The starting design was a 115-residue nanobody directed at pyruvate kinase from Listeriaceae, of which the sequence used here may be a single domain.

Target sequence: MKKAILDQVEDGKAVFLLEPNQQTWTIPQAELPAGIHEGSSVIIQGKKITLDTKTTAENKARIAAKLEQLRNKK

Starting nanobody: QLQLVESGGGLVQAGGSMRLSCAASLNLKFWNAGWHRQAPGKQRELVAKILNGVTAYADSVKGRFTISRDNTKNTVYLQMNSLKVEDTAVYYCAAEVVFFGSDYWGQGTQVTVSS

Predicted structure:
Amino acid sequence: MKKAILDQVEDGKAVFLLEPNQQTWTIPQAELPAGIHEGSSVIIQGKKITLDTKTTAENKARIAAKLEQLRNKK
Amino acid sequence: QLQLVESGGGLVQAGGSMRLSCAASLNLKFWNAGWHRQAPGKQRELVAKILNGVTAYADSVKGRFTISRDNTKNTVYLQMNSLKVEDTAVYYCAAEVVFFGSDYWGQGTQVTVSS
Repeated sequence: MKKAILDQVEDGKAVFLLEPNQQTWTIPQAELPAGIHEGSSVIIQGKKITLDTKTTAENKARIAAKLEQLRNKK
Repeated sequence: QLQLVESGGGLVQAGGSMRLSCAASLNLKFWNAGWHRQAPGKQRELVAKILNGVTAYADSVKGRFTISRDNTKNTVYLQMNSLKVEDTAVYYCAAEVVFFGSDYWGQGTQVTVSS
């Protein structure tokens, strides 16, 4: 069982960042399960990819907070 | 893991321009990248930051420096225009991978502005 984050979907490829060693793992975009988008945290068991809803919400909040911090520093 | 390598520093005359590059070892979208500098005898200071197209700058460089990112090259740039002698410093690339909260630093590149 491995945890990963979908970092980006580009050129027909979905690029995950694996925890904890920060290796990238790429699959075709067509193999990406429904409901998993950039910033989603997932649990990988073999070839099964499932959404980690709690961590995904935490990631989205973290991104938003960092962006707001930058906008306020202008 | 993420590694950062700076390049582009050197000697430039006041009023001139220079572009620094920071090459990242991973192609990541969500890294909060920035440039810091440390002049002799001074504390390291933030110069510019970028995350997802949103930028912030130190007051001392606003209007003269531009941070940008090239997604195709995993590279963050600092374009420095209208350089002043007081811009002389070692410039460090820094990044936080937002998902992990981990900070990464380059080794630094010297920028020297002569009058």

All structures and binding effects described here, however plausible, were computed rather than measured. Residues are numbered sequentially along each chain, not by an antibody convention.

The nanobody sat across two surfaces of the target. Its CDR2 residues L51 and V54 lay along a helix bearing target L67 and L70, while CDR1 met the strand at target D7 and Q8. CDR3 reached between the two, placing F99 and F100 around target I5.

The first mutant carried F99→E, in CDR3. The phenylalanine had rested against target I5, G39, N59 and I63, with a backbone hydrogen bond to R62. Predicted binding by this variant trailed that of the starting design, which remained the current lead. The mutant could not be placed reliably on the target, so its contacts were unknown. A charged carboxylate was probably a poor replacement for a ring lying between two isoleucines.

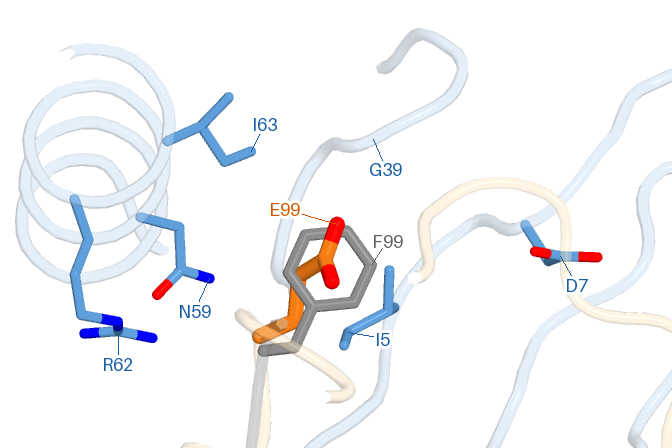
F99→E near target I5, G39, N59, R62 and I63, with the old side chain in gray, the new one in orange and target residues in blue. Here and below, any dashes link polar atoms that lie close in one sampled model; some don't hold up in repeat predictions, and the text doesn't count them.

The substitution V97→Y altered a CDR3 valine that only grazed target L17. In its presence, modelled binding appeared greatly enhanced, and the mutant became the current lead. The tyrosine lay against target I5, L17 and Q22 and hydrogen-bonded to D7. CDR1 contacts also shifted, with gains at binder F30 and W31 and losses at N27 and L28. The ring likely filled space that valine could not reach, while its hydroxyl found a polar partner.

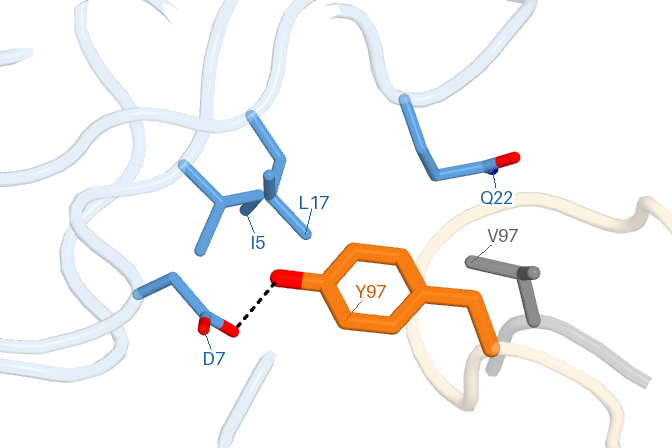
V97→Y with target I5, D7, L17 and Q22.

In CDR1, N32→E replaced an asparagine in marginal contact with target L70. Following this substitution, predicted binding was enhanced, and E32 joined Y97 in the current lead. The glutamate only brushed target K66 and L70, while binder V98 took over from F30 in touching target I63. A negative charge near the target's lysine may have helped, although such light contacts did not establish the cause.

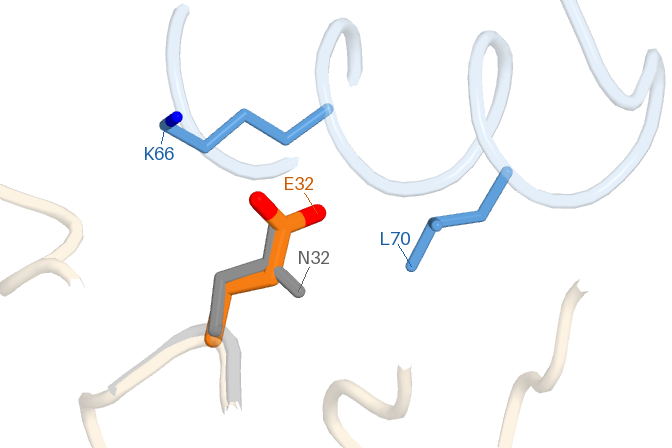
N32→E with target K66 and L70.

G101→N added a side chain to a CDR3 glycine at the fringe of target P20 and Q22. With it applied, binding was expected to be greatly reduced. The asparagine scarcely reached target R62, and neighbouring binder F100 lost its hold on target L18 and P20. Glycine permits backbone shapes that are difficult for other residues, and the loop may have needed one to seat F100.

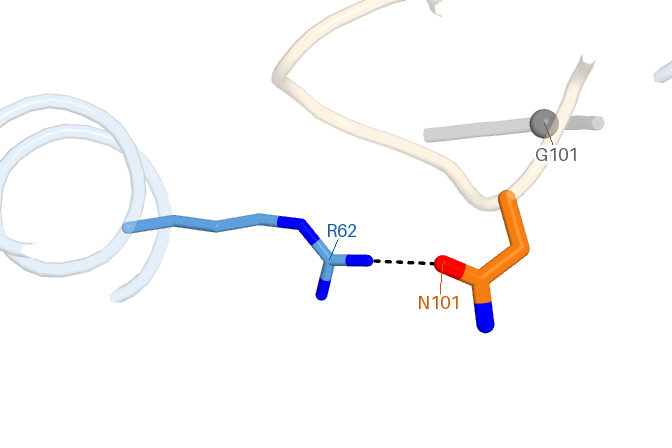
G101→N near target R62, with the old binder laid onto the new pose.

Another mutant combined L26→R in CDR1 with Y97→H in CDR3. The leucine had touched target L17, and the tyrosine target I5, D7, L17 and Q22. In sum, the pair was a large predicted setback. R26 still met target L17, but H97 kept only faint contacts and no hydrogen bond to target D7. The shorter ring was a likely cause, though this mutant alone could not separate the two substitutions.

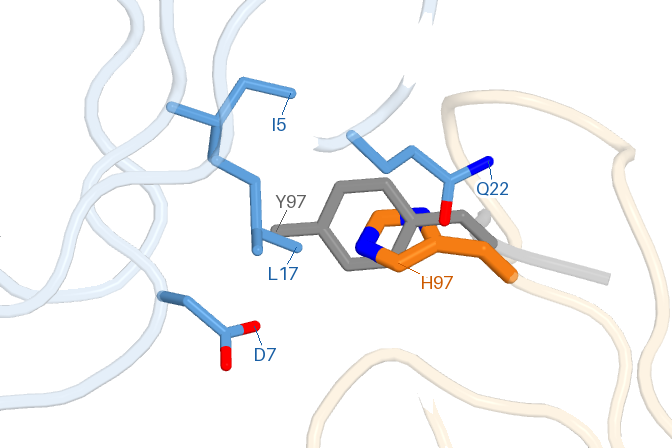
Y97→H with target I5, D7, L17 and Q22.

L51→K changed a CDR2 leucine that lay across K66, L67 and L70 of the target helix. Computed binding after this substitution was worse than that of the current lead. Of those three partners, the lysine retained only L67. It probably covered the helix's leucines less well, and it also brought a positive charge near target K66.

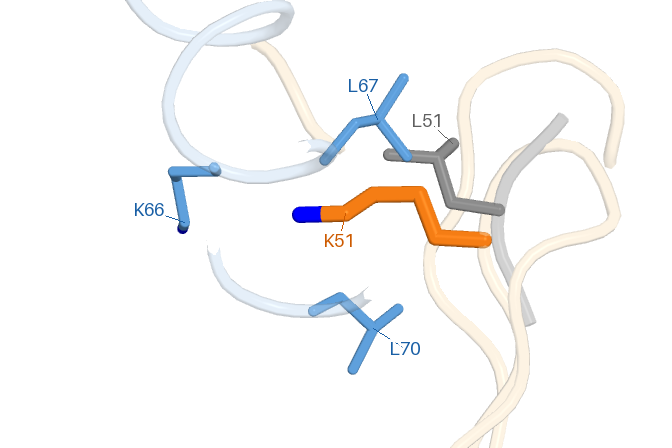
L51→K with target K66, L67 and L70.

F30→L in CDR1 was tried together with K49→L in CDR2. The phenylalanine had covered target D7, E38 and G39, and the lysine had leaned on target L70. Predicted binding by this variant fell far behind that of the current lead. L30 reached only target D7, whereas L49 kept the contact with target L70. The lost coverage suggested a need for the larger ring, but a cost from removing the lysine could not be excluded.

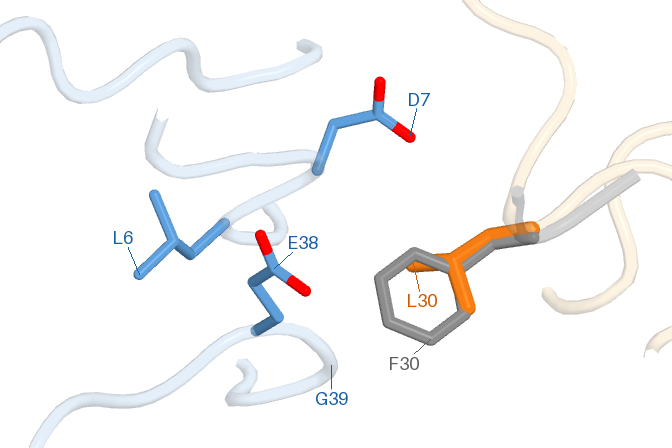
F30→L with target L6, D7, E38 and G39.

F99→Q put a neutral amide in place of the CDR3 ring lying among target I5, G39, N59 and I63. In its presence, modelled binding appeared sharply diminished. The glutamine held only target N59, binder Y97 lost its hydrogen bond, and binder F100 lost part of its packing. Since glutamine is uncharged, the trouble at this position seemed to extend beyond charge to the loss of a large nonpolar surface.

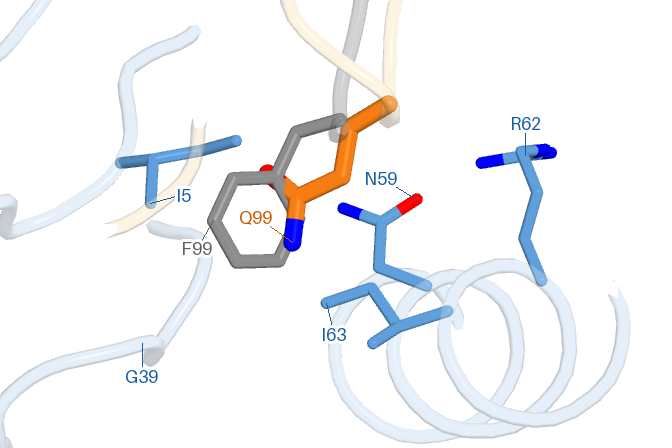
F99→Q with target I5, G39, N59, R62 and I63.

Two CDR2 substitutions, N52→L and T55→W, came together. The asparagine had only skimmed target I63 and L67, and the threonine target L70. Following the pair, predicted binding was enhanced, and both were carried into the current lead. L52 settled against target L67, and W55 against target K74. Leucine suits a hydrophobic helix face, and tryptophan can lie along a lysine's hydrocarbon chain, so either or both may have contributed.

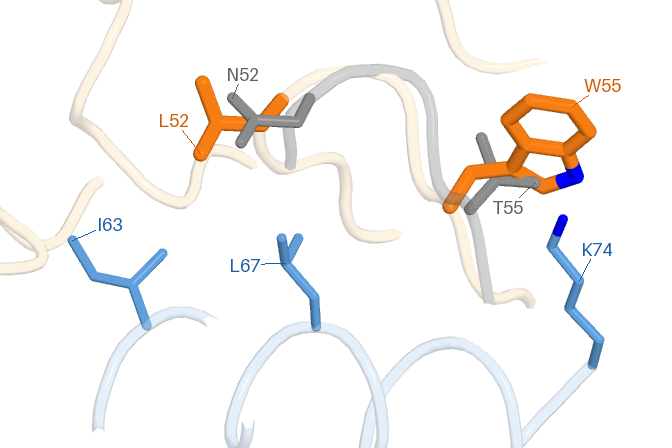
N52→L and T55→W with target I63, L67 and K74.

Y97→H was then made alone, at the tyrosine that spanned target I5, L17 and Q22 and hydrogen-bonded to D7. With this change applied, binding was predicted to be much reduced. The histidine made only glancing contact with target D7 and L17, and binder F99 and F100 both lost packing. Histidine was thus sufficient for a large loss without L26→R, probably because it could not match the reach of tyrosine.

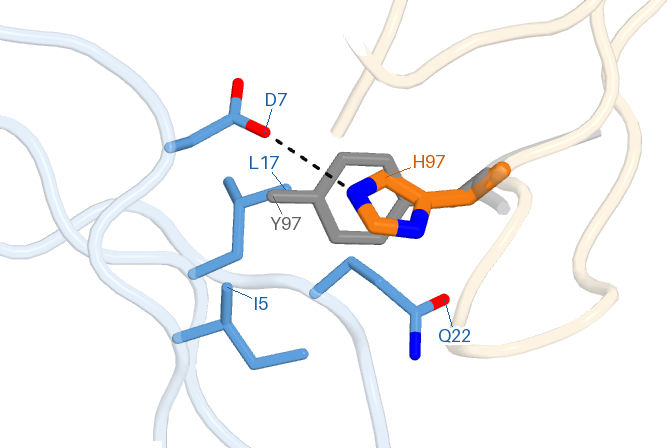
Y97→H with target I5, D7, L17 and Q22.

The next mutant paired L26→P in CDR1 with F100→E in CDR3. The leucine had contacted target L17, and the phenylalanine had nestled against target I5, L18, E19, P20 and Q22. The computed verdict was a major setback. P26 touched target T24 instead, while E100 hydrogen-bonded to target Q22 but sat close to the like charge of E19. Repulsion and lost ring packing were plausible causes, although proline may also have reshaped CDR1.

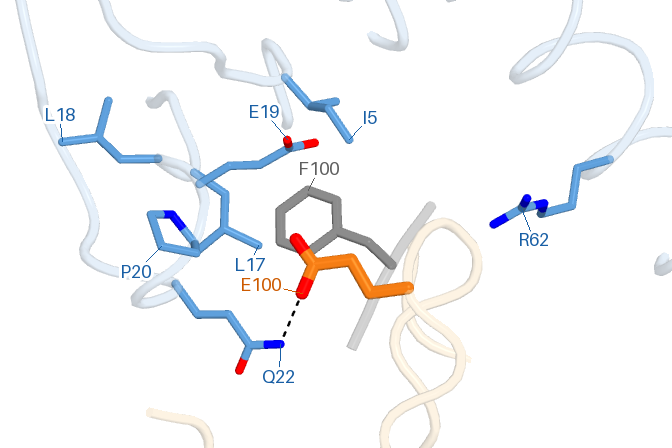
F100→E with target I5, L18, E19, P20 and Q22.

K29→R in CDR1 was combined with F99→L in CDR3. The lysine had formed a salt bridge with target E38, and the ring had touched target I5, G39, N59 and I63. Predicted binding after these substitutions was far worse than that of the current lead. R29 preserved the salt bridge, but L99 no longer reached target G39, and binder Y97 lost target D7. Hydrophobicity alone may not have sufficed at position 99, though the arginine's share was unknown.

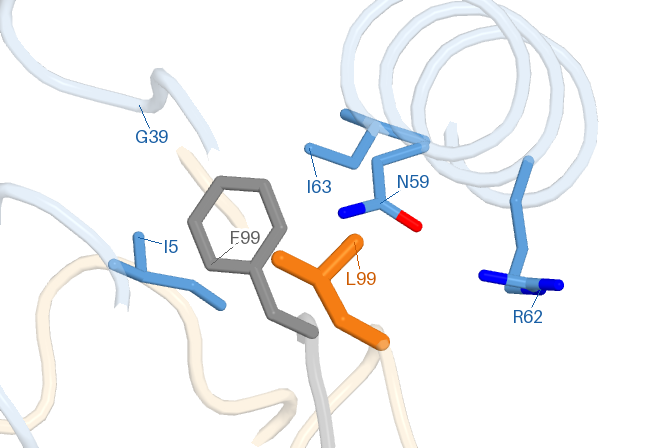
F99→L with target I5, G39, N59, R62 and I63.

F99→M and F100→R replaced both CDR3 phenylalanines, which had flanked target I5 and extended toward the helix and the E19 loop, respectively. Modelled binding by this variant lagged far behind that of the current lead. M99, like leucine, missed target G39. R100 gained a salt bridge to target E19 and a hydrogen bond to N59, but gave up most of the ring's contacts. The new polar interactions apparently could not repay the packing lost across the two positions.

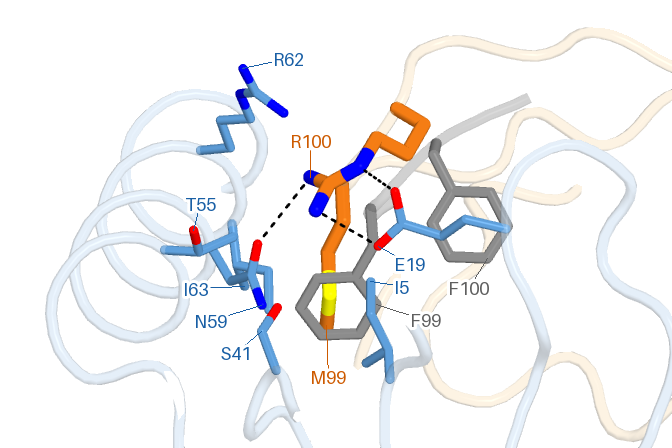
F99→M and F100→R with target I5, E19, N59, R62 and I63.

V98→Y enlarged a CDR3 valine that touched target I63 and made a backbone hydrogen bond to R62. In its presence, computed binding appeared greatly diminished. The tyrosine kept both interactions and added target K66, yet binder Y97 lost target D7 and binder F99 lost target I63. The extra bulk probably displaced its neighbours, so that a local gain in contact came at the expense of the loop.

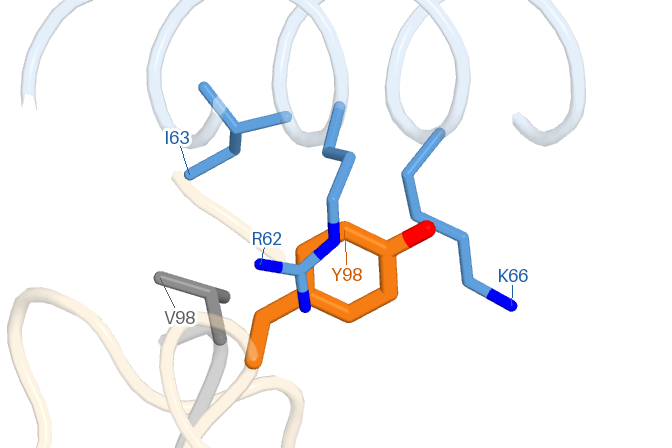
V98→Y with target R62, I63 and K66.

Y97→S exchanged one hydroxyl-bearing residue for another at the CDR3 position facing target I5, D7, L17 and Q22. Following this substitution, predicted binding was greatly reduced. The serine made no lasting contact with the target. Together with valine and histidine, it suggested that the site needed both the ring and the full length of tyrosine.

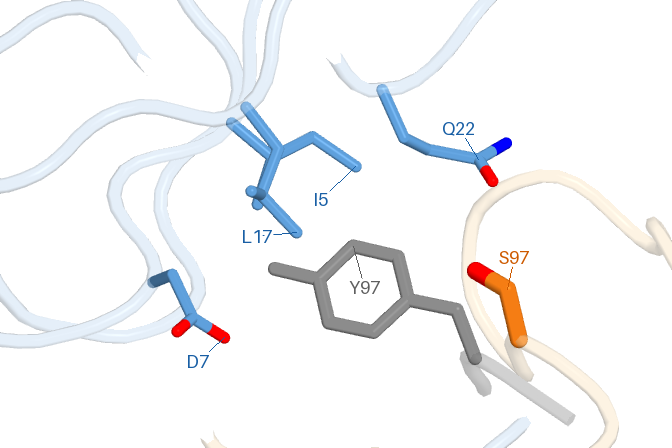
Y97→S with target I5, D7, L17 and Q22.

K49→E reversed the charge of the CDR2 lysine resting on target L70. With it applied, binding was expected to be roughly maintained, and the current lead kept its lysine. The glutamate still touched target L70 and added a salt bridge to K73. Such ion pairs often yield little when water competes for both charges, which may have been the case here.

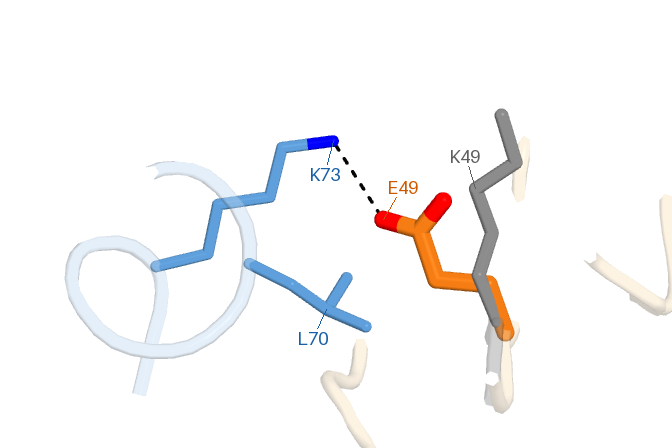
K49→E with target L70 and K73.

The best design overall carried N32→E, N52→L, T55→W and V97→Y. It was predicted to bind far better than the start, and its interface was modelled with confidence.

Final nanobody: QLQLVESGGGLVQAGGSMRLSCAASLNLKFWEAGWHRQAPGKQRELVAKILLGVWAYADSVKGRFTISRDNTKNTVYLQMNSLKVEDTAVYYCAAEYVFFGSDYWGQGTQVTVSS

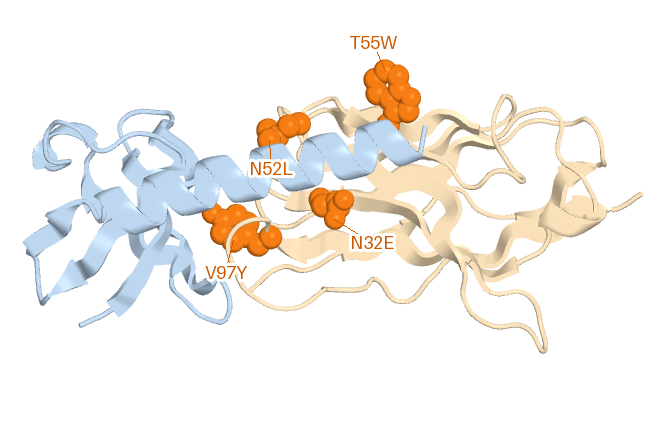
The whole final complex, with the target in pale blue, the binder in pale orange and the side chains that differ from the start as orange spheres.

Against this target, the predictions favored three aromatic residues in the binder's CDR3: Y97 reaching across target I5 and L17 to D7, F99 between target I5 and I63, and F100 against the target stretch from L18 to Q22. They also favored keeping the neighbours small, with valine at 98 and glycine at 101. Along the target helix, they preferred hydrophobic CDR2 residues, with binder L51 and V54 on target L67 and L70, and with L52 and W55 supported only as a pair. In CDR1 they favored E32, which formed a salt bridge with target K66 in the final model, and probably the ring of F30. Binder position 49 tolerated either charge.

The predictions disfavored shorter side chains at binder position 97, polar ones at 99, a bulky ring at 98 and lysine at 51. Mutants with an aliphatic residue at 99 or either charge at 100 also fared poorly, though each carried a second substitution. In general, added contacts were not predicted to pay when they came at the expense of the aromatic packing of CDR3.